Student: The target is a LacI family DNA-binding transcriptional regulator from an unclassified Microbacterium.

Target sequence: MSGERAPTIEDVATAAHVSRSTVSRVINHDPRVSFAVWEAVTRAIQELAYIPDPSAQALARRRGAAPGAEPDAGPV

Starting nanobody, numbered sequentially: QVQLQESGGGLVQAGGSLRLSCAASGRTSSILSIAWFRQTPGKEREFVAAITMSNGITLYADSVKGRLTISRGNAKNTVSLQMNVLKPDDTAVYYCAALALGSPPGFHYWGQGTQVTVSS

Predicted complex (target, then binder):
Amino acid sequence: MSGERAPTIEDVATAAHVSRSTVSRVINHDPRVSFAVWEAVTRAIQELAYIPDPSAQALARRRGAAPGAEPDAGPV
Amino acid sequence: QVQLQESGGGLVQAGGSLRLSCAASGRTSSILSIAWFRQTPGKEREFVAAITMSNGITLYADSVKGRLTISRGNAKNTVSLQMNVLKPDDTAVYYCAALALGSPPGFHYWGQGTQVTVSS
Repeated sequence: MSGERAPTIEDVATAAHVSRSTVSRVINHDPRVSFAVWEAVTRAIQELAYIPDPSAQALARRRGAAPGAEPDAGPV
Repeated sequence: QVQLQESGGGLVQAGGSLRLSCAASGRTSSILSIAWFRQTPGKEREFVAAITMSNGITLYADSVKGRLTISRGNAKNTVSLQMNVLKPDDTAVYYCAALALGSPPGFHYWGQGTQVTVSS
């Protein structure tokens, strides 16, 4: 693998065609996520070899620490 | 090809517990996720729970939240469904199914099912 950076949550969101917040919901086991969204996100995580970081995701959710984060693409 | 085999079904009284197991064989390295579905006669198959094999991300149907727990088993390529506080409405044939790398979306590999019967 010649990649210069590890995959990010944004890379997962792009590959799954969902928002970053939707990816975070799946990773954090949110039961309101539809099966179709769960499948798309988890497939992307596994294909990209993304390693979830629950501590960083919990902190970001608590603080909204992604100012200028792109708007959600809507429910998917 | 991937083969799936369920086990652990049986008869249990209401309020009791069962542990179902799903064992995968064949091209198991291609398996991304395993899920449980259930079906009662005259009804459509209902999603119960799913888990990713690589990192344990889970999803549960609302109808089973808090009573059923899906987990990866001790043996490689196995998944368990711990079923607690069982109700007569949980009576069904339980199927495990697999998502595989390179397949279209949706579950394309299914076990033969194991009967769970919850008596009042």

All structures and binding outcomes here come from prediction rather than measurement.

In the first round, is threonine 58 to asparagine a predicted downgrade?

Tutor: No, essentially a lateral move, so the starting nanobody remains the working design. In CDR2, Thr58 packs against target His29 and hydrogen-bonds to it and target Trp38. Asparagine keeps only a hydrogen bond to His29, which may suffice.

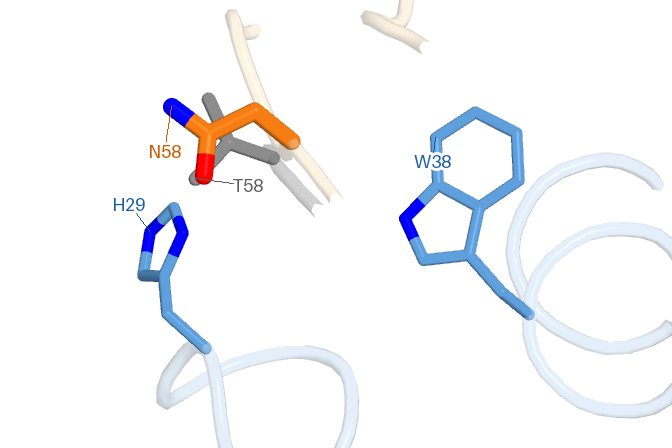
Threonine 58 to asparagine near target His29 and Trp38, with the old side chain gray, the new orange and target residues blue. Here and below, any dashes link polar atoms that lie close in one sampled model; some don't hold up in repeat predictions, and the text doesn't count them.

Student: Is the binder improved by isoleucine 51 to leucine with glycine 102 to serine?

Tutor: It appears not; predicted binding worsens, and no reliable pose emerges. Ile51 in CDR2 only grazes target Trp38, and Gly102 in CDR3 target Arg43, so these contacts explain little.

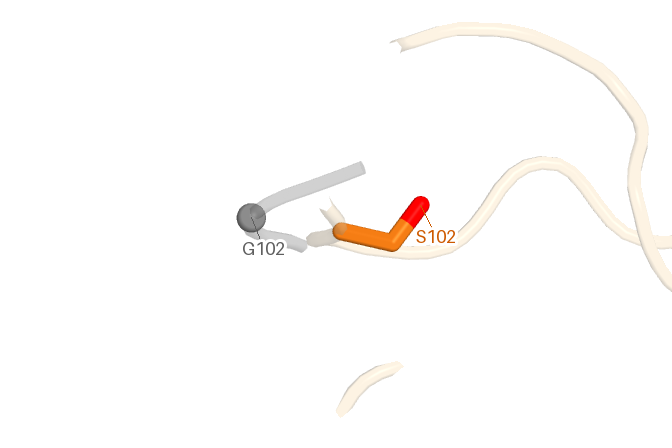
Glycine 102 to serine on the earlier pose, with no target residue close enough to draw.

Student: Is binding preserved with leucines 59 and 101 both changed to phenylalanine?

Tutor: No, it's predicted to fall, and the placement becomes uncertain. Leu59 in CDR2 nestles against target Val33, Phe35 and Trp38, while Leu101 in CDR3 rests on target Glu47. Either ring might be too bulky.

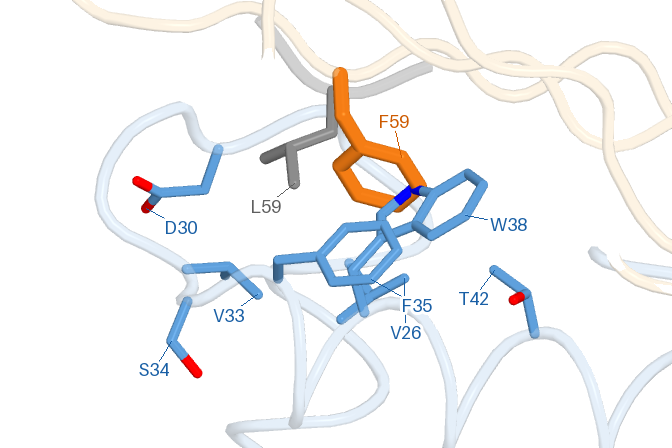
Leucine 59 to phenylalanine on the earlier pose, near target Val33, Phe35 and Trp38.

Student: How would isoleucine 51 to arginine with leucine 101 to threonine change engagement?

Tutor: It strengthens predicted engagement, and both mutations enter the working design. Arg51 skims target Trp38 as isoleucine did, Thr101 gives up the contact with target Glu47, and binder Ile57 gains packing on Trp38. Removing a greasy side chain beside a charged one may help, but neither mutation can be credited alone.

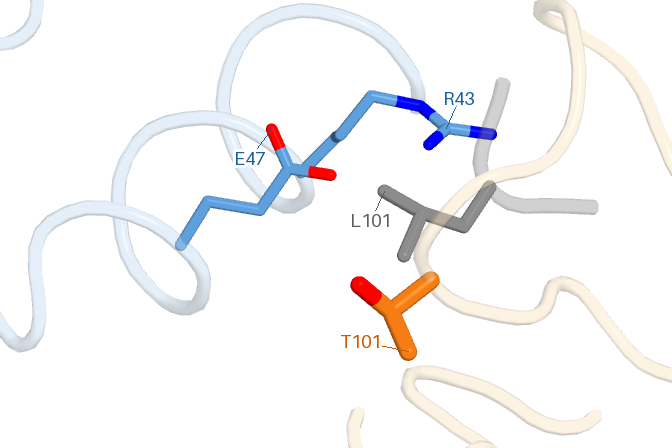
Leucine 101 to threonine near target Arg43 and Glu47.

Student: Tighter or looser after leucine 59 to tyrosine with proline 105 to aspartate?

Tutor: Much looser, by prediction, with no dependable pose. Tyrosine may crowd Leu59's hydrophobic site. Pro105 in CDR3 only brushes target Glu39 and Arg43, but aspartate could be repelled by that glutamate.

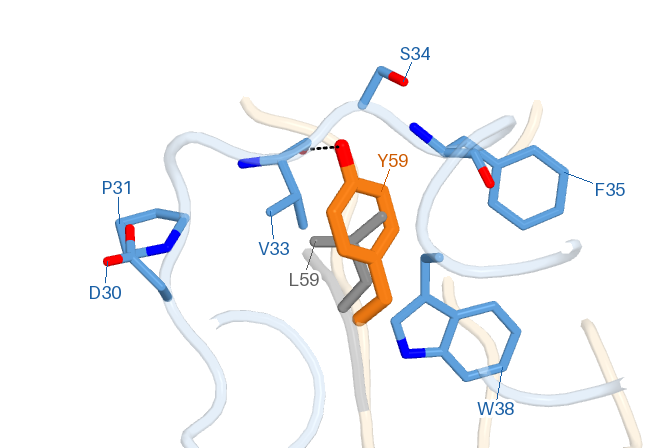
Leucine 59 to tyrosine near target Val33, Phe35 and Trp38.

Student: Is leucine 59 to tyrosine alone a downgrade?

Tutor: Yes, a large predicted one, again without a convincing pose. Tyrosine thus does harm without the aspartate, probably because target Val33, Phe35 and Trp38 accommodate a branched aliphatic side chain better than a long, flat ring.

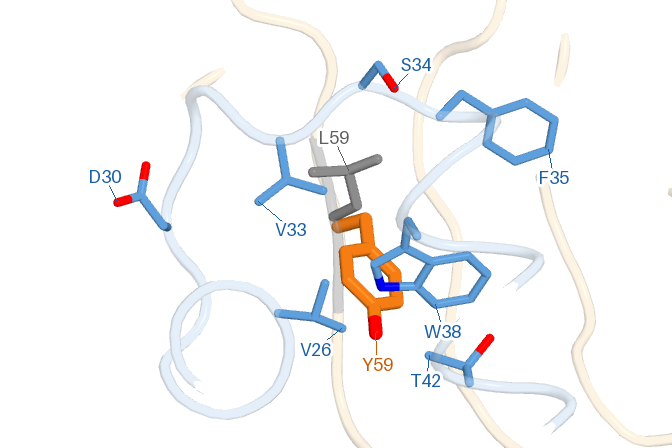
Leucine 59 to tyrosine on the earlier pose, near target Val33, Phe35 and Trp38.

Student: Does glycine 102 to glutamine improve the binder?

Tutor: It appears not; predicted binding hardly changes, and glycine stays. Gly102 has no steady contact now, and glutamine merely grazes target Arg43 and Glu47, suggesting a peripheral position.

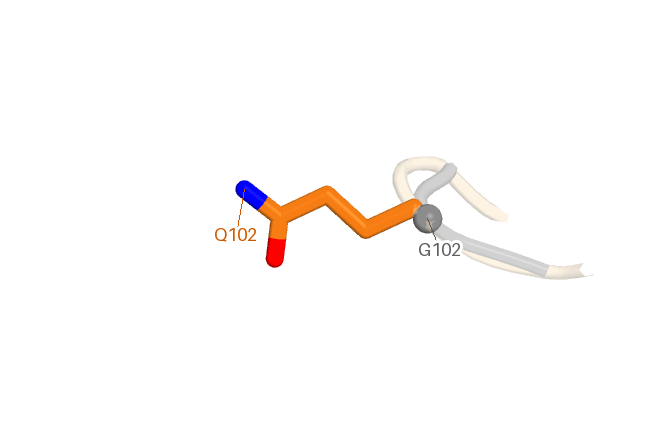
Glycine 102 to glutamine, with no target residue close enough to draw.

Student: Does binding survive serine 54 to alanine with isoleucine 57 to threonine?

Tutor: No, it's sharply reduced in the prediction, leaving the pose unresolved. In CDR2, Ser54 hydrogen-bonds to target Gln46, and Ile57 packs against target Val26, Trp38 and Thr42. The pair removes a hydroxyl and shrinks a hydrophobic side chain; either could matter.

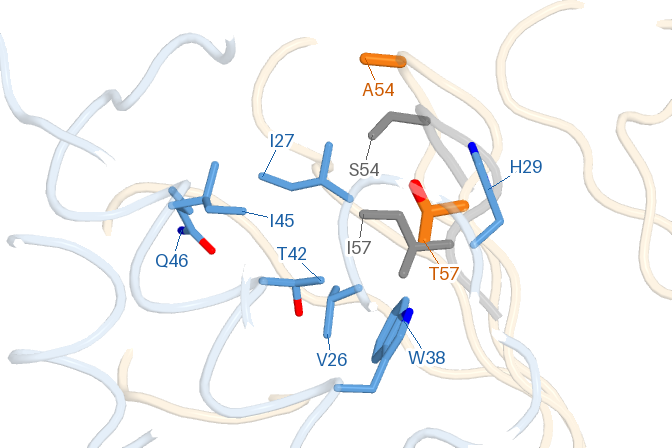
Serine 54 to alanine and isoleucine 57 to threonine near target Val26, Trp38, Thr42 and Gln46.

Student: What would threonine 58 to glutamate with leucine 59 to phenylalanine do to engagement?

Tutor: Predicted engagement weakens greatly, and no pose is trustworthy. Glutamate could disturb Thr58's hydrogen bonds to target His29. A ring at 59 is suspect again, though phenylalanine isn't isolated here.

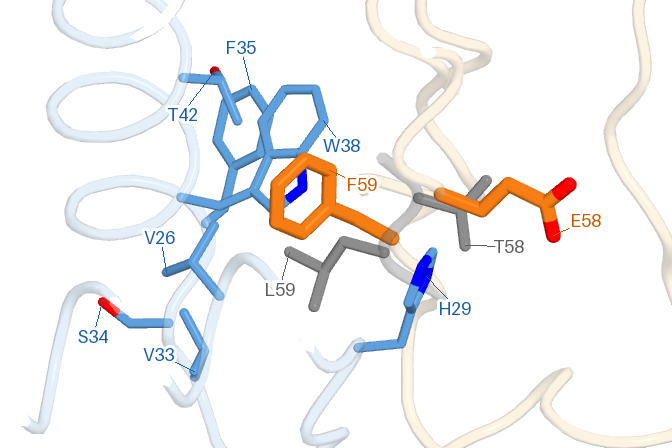
Threonine 58 to glutamate and leucine 59 to phenylalanine on the earlier pose, near target His29, Phe35 and Trp38.

Student: Tighter or looser with leucine 59 to proline?

Tutor: Far looser, as modelled, with no settled placement. Proline lacks leucine's reach toward target Val33, Phe35 and Trp38, and constrains the backbone. Since larger residues also fare poorly, this site seems to select for shape.

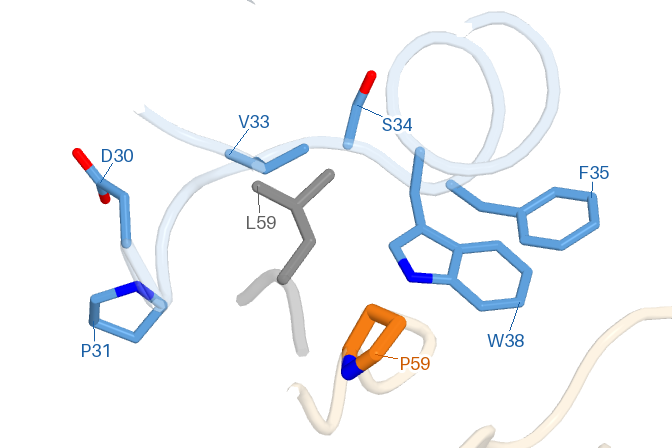
Leucine 59 to proline near target Val33, Phe35 and Trp38.

Student: Should serine 33 to arginine with serine 54 to lysine count as a downgrade?

Tutor: Yes, a severe predicted downgrade, lacking a credible pose. Ser33 in CDR1 sits against target Trp38, and Ser54 hydrogen-bonds to target Gln46. Long, charged replacements may not fit such close quarters.

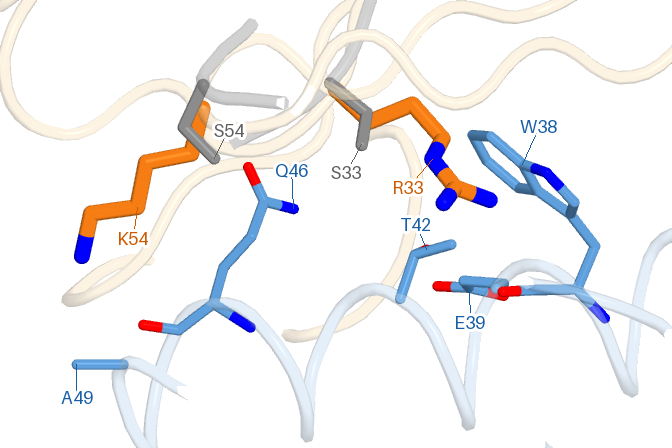
Serine 33 to arginine and serine 54 to lysine on the earlier pose, near target Trp38 and Gln46.

Student: Is the binder improved by asparagine 55 to phenylalanine?

Tutor: It appears so in the prediction, and Phe55 joins the working design. Asn55 in CDR2 makes only glancing contact with target Ile45, Tyr50 and Pro52, whereas phenylalanine packs against target Ile51 and Pro52. Covering that nonpolar loop seems to outweigh losing hydrogen bonds from binder Ser54 to target Gln46 and binder Pro104 to target Arg43.

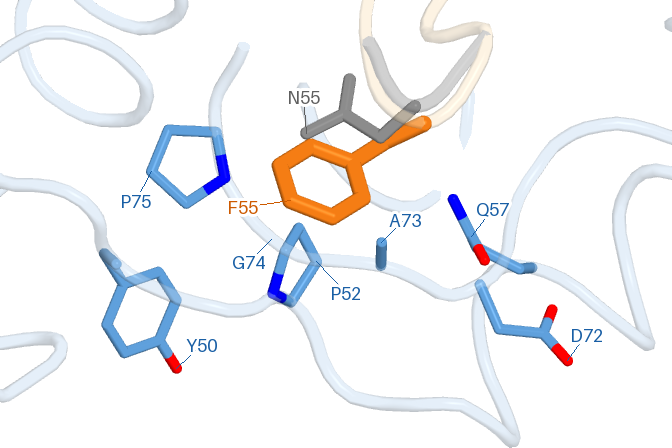
Asparagine 55 to phenylalanine near target Tyr50 and Pro52, with the old binder on the new pose.

Student: Is binding preserved after leucine 99 to asparagine with proline 104 to arginine?

Tutor: Preserved and improved, by prediction, so both are carried forward. The old CDR3 residues touch the target only lightly. Now Asn99 hydrogen-bonds to target Glu39, and Arg104's backbone to target Arg43. Binder Ala100 and Thr101 add hydrogen bonds to target Arg43 and Glu47, respectively. A more polar loop seems to suit this charged helix face, though the mutations' shares are unknown.

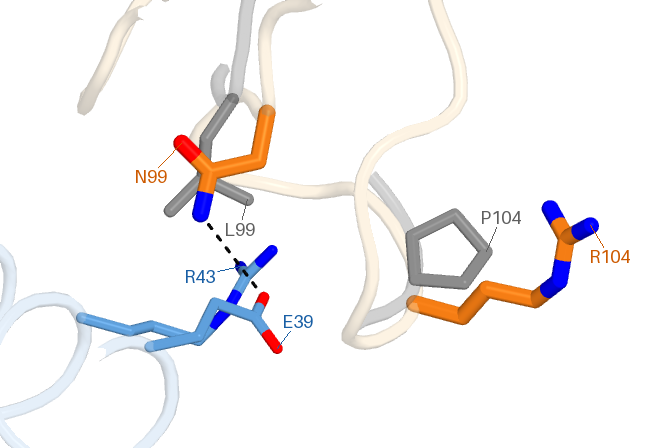
Leucine 99 to asparagine and proline 104 to arginine near target Glu39 and Arg43.

Student: How would leucine 32 to lysine with serine 54 to arginine affect engagement?

Tutor: It weakens predicted engagement substantially. Leu32 in CDR1 lies across target Arg43, Gln46 and Glu47; lysine retains only Gln46. Ser54 by now packs against Gln46 and hydrogen-bonds to it through the backbone, while arginine loses both and just brushes target Gly74. Either loss could contribute.

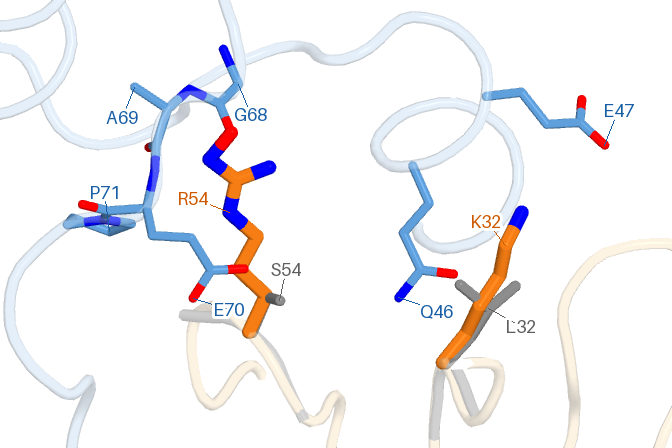
Leucine 32 to lysine and serine 54 to arginine near target Gln46 and Glu47, with the old binder on the new pose.

Student: Tighter or looser after serine 54 to alanine alone?

Tutor: Neither, really, in the prediction, so serine stays. Alanine keeps the packing and backbone hydrogen bond with target Gln46, so the hydroxyl looks dispensable. That casts suspicion on Thr57 in the earlier pair, although the working design has since changed.

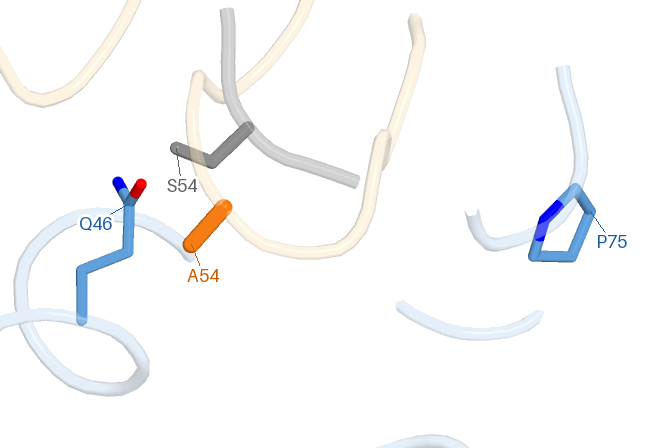
Serine 54 to alanine near target Gln46 and Pro75.

Student: Is isoleucine 57 to serine a downgrade?

Tutor: Yes, a major one, as predicted. Serine hydrogen-bonds to target Trp38 and the backbone of target Val26, but forfeits isoleucine's packing on Val26 and target Thr42. Binder Phe55 also slips off target Ile51. Polar bonds apparently cannot replace hydrophobic bulk here.

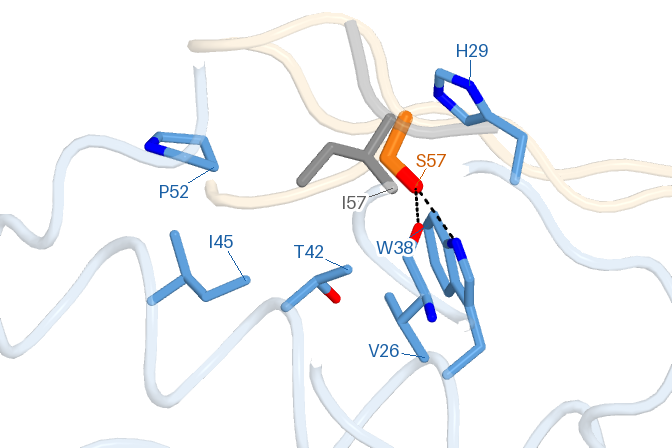
Isoleucine 57 to serine near target Val26, Trp38 and Thr42.

Student: Do leucine 32 to phenylalanine and glycine 106 to histidine improve the binder?

Tutor: It appears not; predicted binding worsens markedly. Phe32 gains target Thr42 but loses target Glu47 and the backbone hydrogen bond to target Gln46. In CDR3, His106 loses glycine's backbone hydrogen bond to target Glu39. Either larger residue might displace its loop.

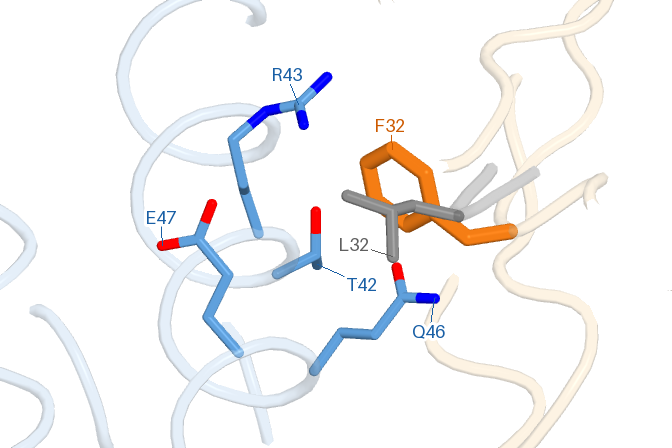
Leucine 32 to phenylalanine near target Thr42, Arg43, Gln46 and Glu47.

Student: Is binding preserved with serine 54 to threonine?

Tutor: Yes, essentially preserved in the prediction, and serine again stays. Threonine replaces serine's packing and backbone bond with a side-chain hydrogen bond to target Gln46. Small residues seem interchangeable here.

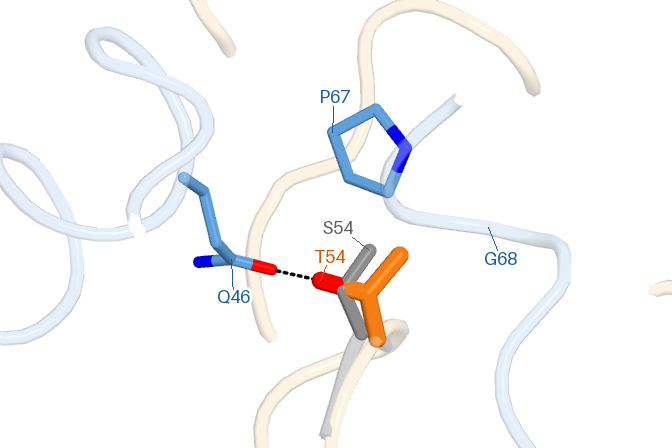
Serine 54 to threonine near target Gln46, with the old binder on the new pose.

Student: Which design comes out best?

Tutor: The one carrying Arg51, Phe55, Asn99, Thr101 and Arg104. It has a confidently modelled interface and far better predicted binding than the start.

Its sequence is: QVQLQESGGGLVQAGGSLRLSCAASGRTSSILSIAWFRQTPGKEREFVAARTMSFGITLYADSVKGRLTISRGNAKNTVSLQMNVLKPDDTAVYYCAANATGSRPGFHYWGQGTQVTVSS

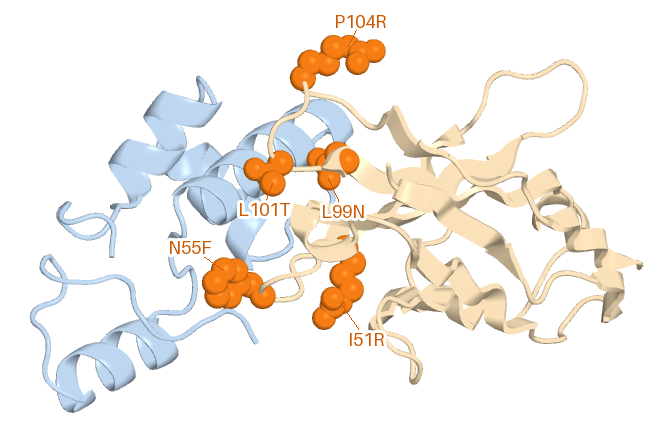
The final complex, with the target pale blue, the binder pale orange and side chains differing from the start as orange spheres.

Student: What does this target want from a binder?

Tutor: The predictions favor hydrophobic packing from CDR2: leucine at 59 against target Phe35 and Trp38, isoleucine at 57 against target Val26 and Thr42, and phenylalanine at 55 over target Ile45, Ile51 and Pro52. Binder Phe37, Phe47 and Phe107 also meet target Phe35, though their importance is untested.

They also favor polar partners: threonine or asparagine at 58 for target His29, and a CDR3 in which Asn99 and the Gly106 backbone bond to target Glu39, Thr101 to target Glu47, and backbone groups to target Arg43. Position 54 suits a small residue beside target Gln46.

They disfavor tyrosine or proline at 59 and serine at 57. Phenylalanine at 59, long charged residues at 33 or 54, and replacing Leu32 or Gly106 also look risky, though that evidence comes only from paired mutations.